The binder covers a mostly helical surface of a NinB family recombinase from Enterobacterales, where hydrophobic side chains lie beside an acidic stretch and a short loop. It is a nanobody, numbered sequentially along its chain. Every structure and every effect on binding described here comes from computation, not measurement.

Target sequence, possibly one domain of the protein: MSMNKDGIRLHKSNFYAIGQQIQPMLESGDCYRLIIKPWKDKRSLSQNSLLWMWNSDVASAVNHHSESKLTEEDLHEFLKDMFCPAKPVTVLGETKMVKSTKLLDTEEMTFYLRRIEVWCAERGIKLRIPANSEYHSKGHDHV

Starting nanobody: QVQLQESGGGLVQPGGSLRLSCAASGTQLSKQIMGWYRQAPGKERELVASILGAGFPAYAESVEGRFTISRDNVKNTLYLQMNSLKPEDTAMYYCRDIQTNSWGQGTQVTVSS

Each round edits the incumbent, the best design so far, and is compared with it.

Problem: What do L52K and G53Y do together in the nanobody's CDR2?

Solution: Predicted affinity stays about level, and neither edit is kept. L52 originally nestles among target V62, L75, F78 and W119, while G53 only grazes the surface. The variant adopts a different pose, with K52 forming a salt bridge to target E117 and Y53 meeting target S137. The tie therefore says little about how either residue suits the original site.

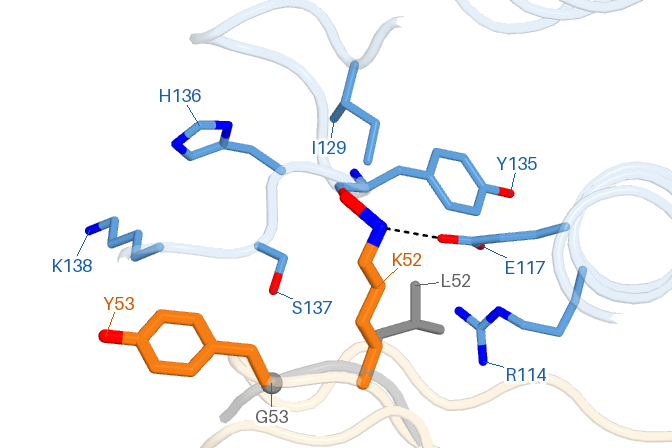
L52K and G53Y near target E117 and S137, with the old binder laid onto the new pose, old side chains gray, new ones orange and target residues blue. Throughout, dashed lines are the polar contacts of just the one model drawn; the text follows the consensus of the predictions, so the two can differ.

Problem: How does K31Y, in CDR1, fare?

Solution: Computed binding hardly moves, so K31 stays. The lysine lies along target loop residues E67 and S68. Tyrosine adds a hydrogen bond to E67 but leaves S68, apparently an even trade.

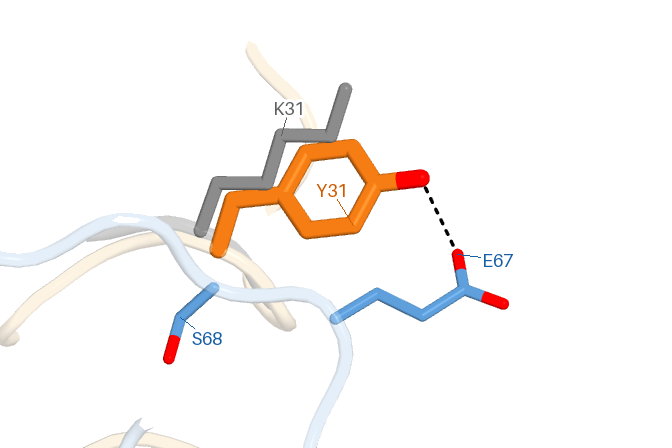
K31Y beside target E67 and S68.

Problem: What follows from shortening a CDR3 side chain with Q99N?

Solution: Predicted affinity falls sharply, and the edit is dropped. Q99 rests against target D74 and hydrogen-bonds to it. Asparagine offers the same amide with less reach, but the variant cannot be placed reliably on the target, so the cause remains uncertain.

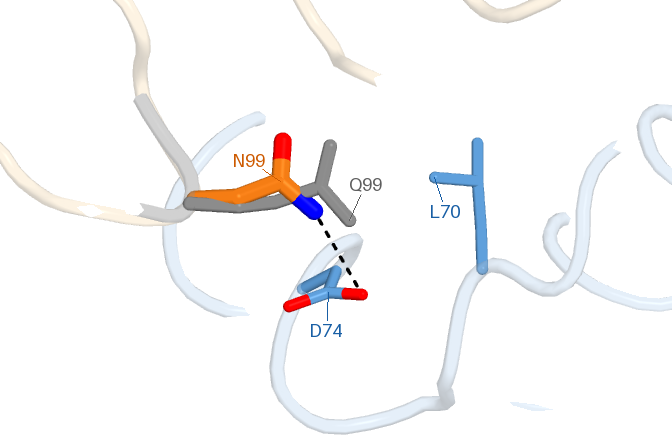
Q99N with target L70 and D74.

Problem: Does F56Y, in CDR2, change anything?

Solution: The variant is about as good a predicted binder, and the incumbent stands. F56 lies among target V62, H65, W119, R123 and I125. Tyrosine retains only V62 and I125, and binder L52 loses target W119. The added hydroxyl seems tolerated, although the thinner contacts would not suggest a tie.

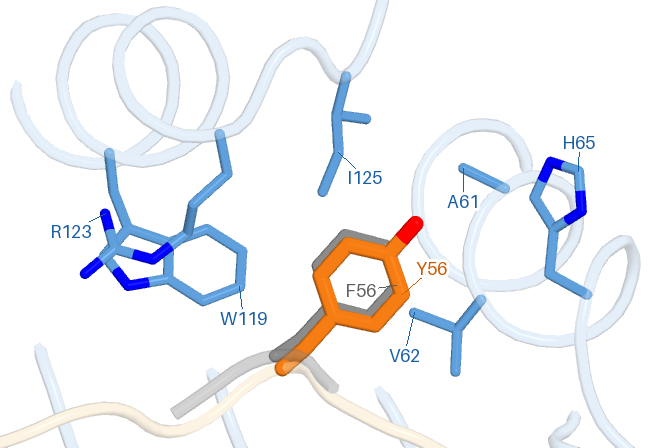
F56Y among target V62, H65, W119, R123 and I125.

Problem: What happens with R96K in the nanobody's CDR3?

Solution: Computed binding goes down, so arginine stays. R96 forms a salt bridge with target D81, whereas the lysine finds no lasting partner. Charge alone seems insufficient: from this position, reaching the carboxylate may take arginine's longer side chain.

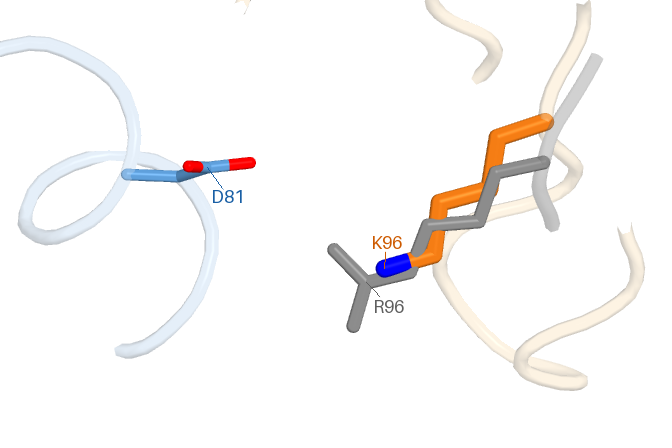
R96K near target D81.

Problem: What is the effect of G53P in CDR2?

Solution: Predicted affinity rises, and this design becomes the incumbent. Glycine only skims target V62, S66 and S68, while proline settles against V62, S68 and L70. Binder A54 also gains target H65. The compact ring probably fills a small space and stiffens the loop. That evidently outweighs the loss of binder K31's contact with target E67, A58's with target F78, and Q99's hydrogen bond to target D74.

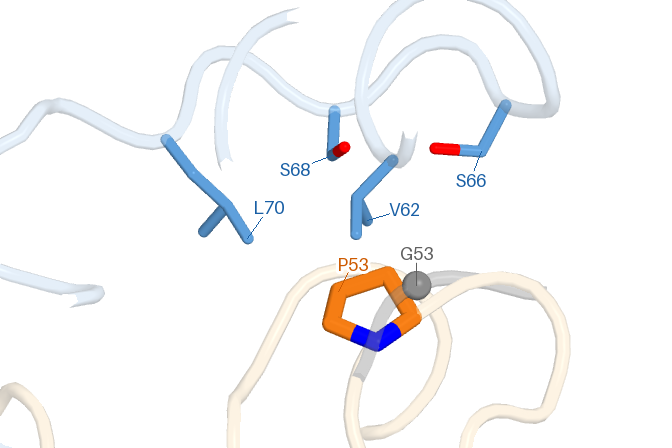
G53P beside target V62, S66, S68 and L70.

Problem: How do L52I in CDR2 and Q99E in CDR3 work out as a pair?

Solution: Together they are computed to be strongly unfavorable, and both are discarded. The incumbent's L52 sits among target V62, L75, F78 and W119, and its Q99 just brushes target L70 and D74. The variant has no dependable pose. Isoleucine's branching might fit poorly, or glutamate might be repelled by D74, but neither edit can be singled out.

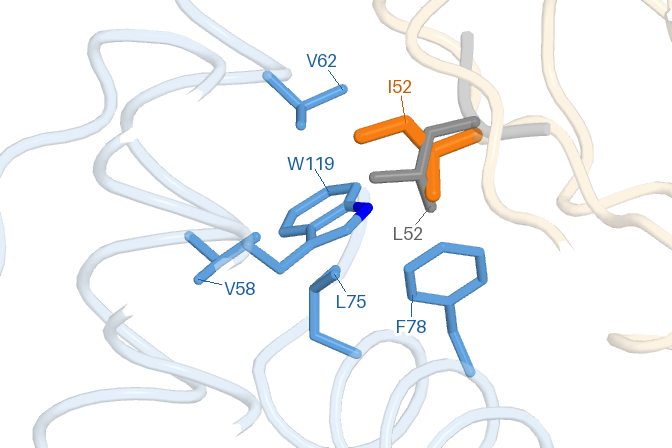
L52I near target V62, L75, F78 and W119, with the variant laid onto the earlier design's pose.

Problem: What comes of L52F in CDR2 with I98Y in CDR3?

Solution: This is a much poorer predicted binder, and the incumbent remains. F52 keeps leucine's partners and adds target L70, while Y98 meets target F78 where isoleucine only grazed target D81. However, binder I33 loses target D74, and target W119 loses both its contact with binder F56 and its hydrogen bond to P57's backbone. The added bulk, from either ring or both, may push neighbors out of place.

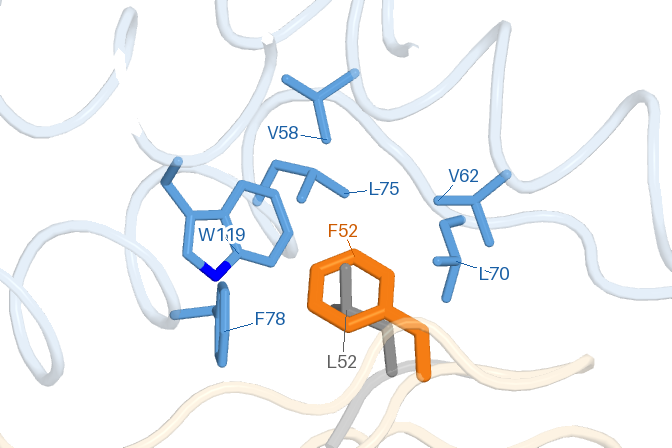
L52F among target V62, L70, L75, F78 and W119.

Problem: What does K31I do in CDR1?

Solution: Computed binding goes up, and the edit is carried forward. In the incumbent, K31 makes only glancing contact with target L70. Isoleucine lies against target E67 and S68, restoring contact with that loop. A compact, less flexible side chain may settle there more readily than lysine, even without a charge to complement E67.

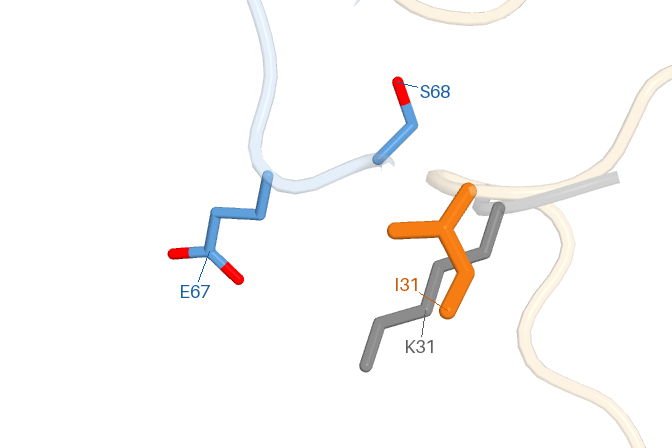
K31I beside target E67 and S68.

Problem: How does Q99L, in CDR3, compare?

Solution: The edit is computed to be unfavorable and is set aside. Glutamine only skirts target L70 and D74. Leucine presses against D74, while binder L52 loses target W119. A nonpolar group beside a carboxylate may carry a cost, but these contacts do not settle the cause.

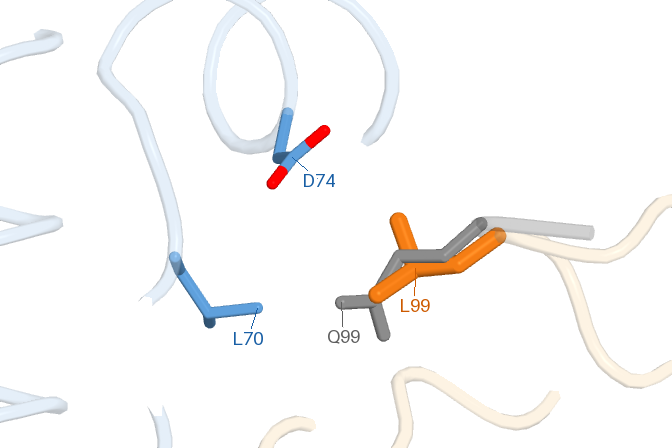
Q99L near target L70 and D74.

Problem: What results from P57A in CDR2 together with I98K in CDR3?

Solution: The pair yields a better predicted binder, and both edits join the incumbent. A57 keeps proline's backbone hydrogen bonds to target W119 and R123. K98 forms a salt bridge with target D81, where isoleucine had no steady partner. Binder R96 gives up its own bridge to D81, binder E44 leaves target M97, and L52 leaves target W119. Lysine may serve D81 better from this position, or alanine may ease the backbone's fit; the credit cannot be divided.

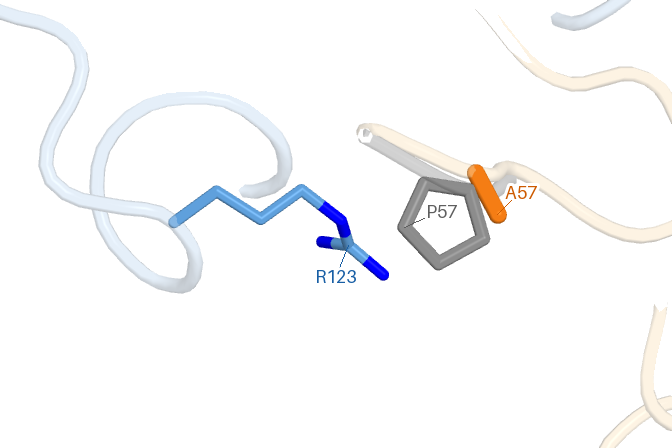
P57A beside target R123.

Problem: What happens when CDR2 takes both P53N and A57D?

Solution: Computed binding goes down steeply, and neither edit survives. D57 keeps the backbone hydrogen bonds and adds a salt bridge to target R123. N53, however, only grazes target V62, S66 and S68, giving up proline's close fit, and binder I31 comes away from target E67 and S68. Binder Q32 and L52 gain target L70, and E44 regains target M97. Losing the proline is a plausible cause, though the aspartate may contribute.

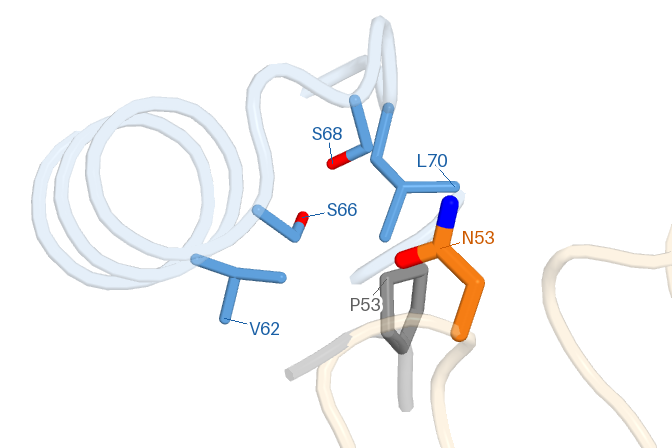
P53N near target V62, S66, S68 and L70.

Problem: What does S50R bring to CDR2?

Solution: Predicted affinity falls, so serine is retained. S50 touches target F78. Arginine extends to target M82 and D81 as well, forming a salt bridge with the latter, and binder A58 regains F78. Yet binder Y37 loses its hydrogen bond to D81, and I33 loses target D74 and F78. The long side chain seems to win its contacts by displacing existing ones.

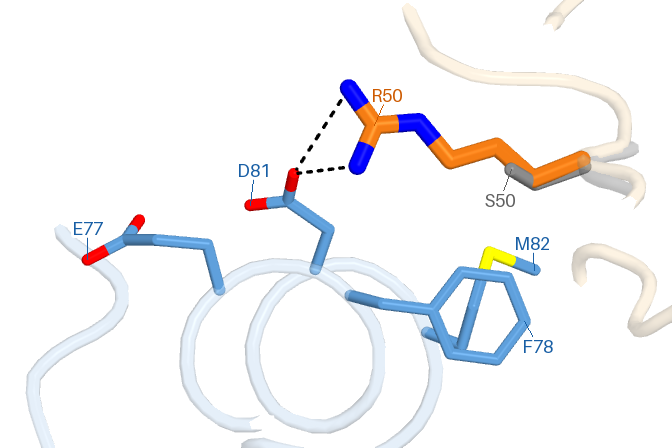
S50R among target E77, F78, D81 and M82.

Problem: How does P53F, in CDR2, turn out?

Solution: It is computed to be highly unfavorable, and proline stays. P53 fits against target V62, S68 and L70, whereas the phenylalanine variant yields no trustworthy placement. The space may be too small for an aromatic ring, which would agree with the earlier Y53 variant sitting in another pose.

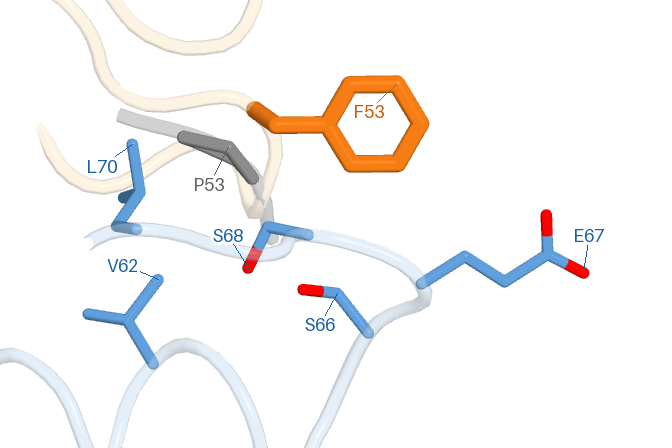
P53F with target V62, S66, E67, S68 and L70.

Problem: What is the effect of Q99F in CDR3?

Solution: Predicted affinity is essentially unchanged, and the edit is not adopted. Phenylalanine lies against target L70 and D74, which glutamine only brushes, but binder Y37 loses its hydrogen bond to target D81. Gain and loss may cancel. Since leucine fares worse here, polarity alone does not explain this position.

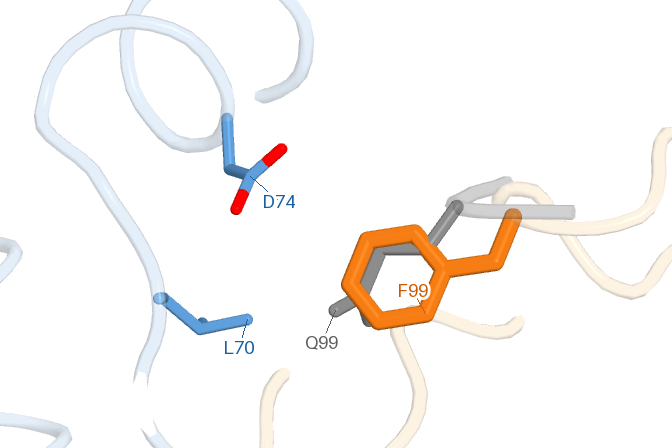
Q99F beside target L70 and D74.

The best design overall carries K31I, G53P, P57A and I98K. It is a far better predicted binder than the start, and its interface is modelled with confidence.

Final nanobody: QVQLQESGGGLVQPGGSLRLSCAASGTQLSIQIMGWYRQAPGKERELVASILPAGFAAYAESVEGRFTISRDNVKNTLYLQMNSLKPEDTAMYYCRDKQTNSWGQGTQVTVSS

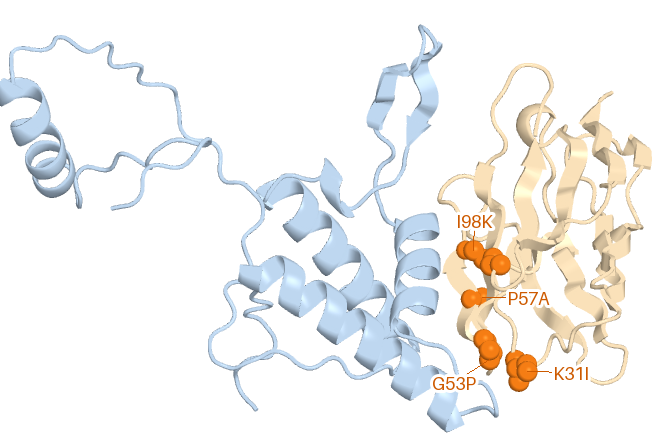
The whole final complex, with the target pale blue, the binder pale orange and side chains that differ from the start as orange spheres.

On this target, the predictions favor hydrophobic side chains of well-matched size over the helical patch of V62, L75, F78, M82 and W119. Binder I33, L47, L52, F56 and A58 cover it, with a small serine at 50. Toward the target's loop from E67 to L70, they favor compact nonpolar residues: isoleucine at binder position 31 and proline at 53.

The favored polar anchors are backbone hydrogen bonds from binder position 57 to target W119 and R123, a hydrogen bond from framework Y37 to target D81, and a positive side chain that reaches D81, supplied by binder R96 at first and K98 in the end.

The predictions argue against arginine at binder position 50, phenylalanine at 53, asparagine or leucine at 99, and lysine at 96 while that position holds the salt bridge. The pairs L52I with Q99E, L52F with I98Y, and P53N with A57D are also disfavored. A new contact or salt bridge offers no assurance of higher predicted affinity when it unsettles the residues around it.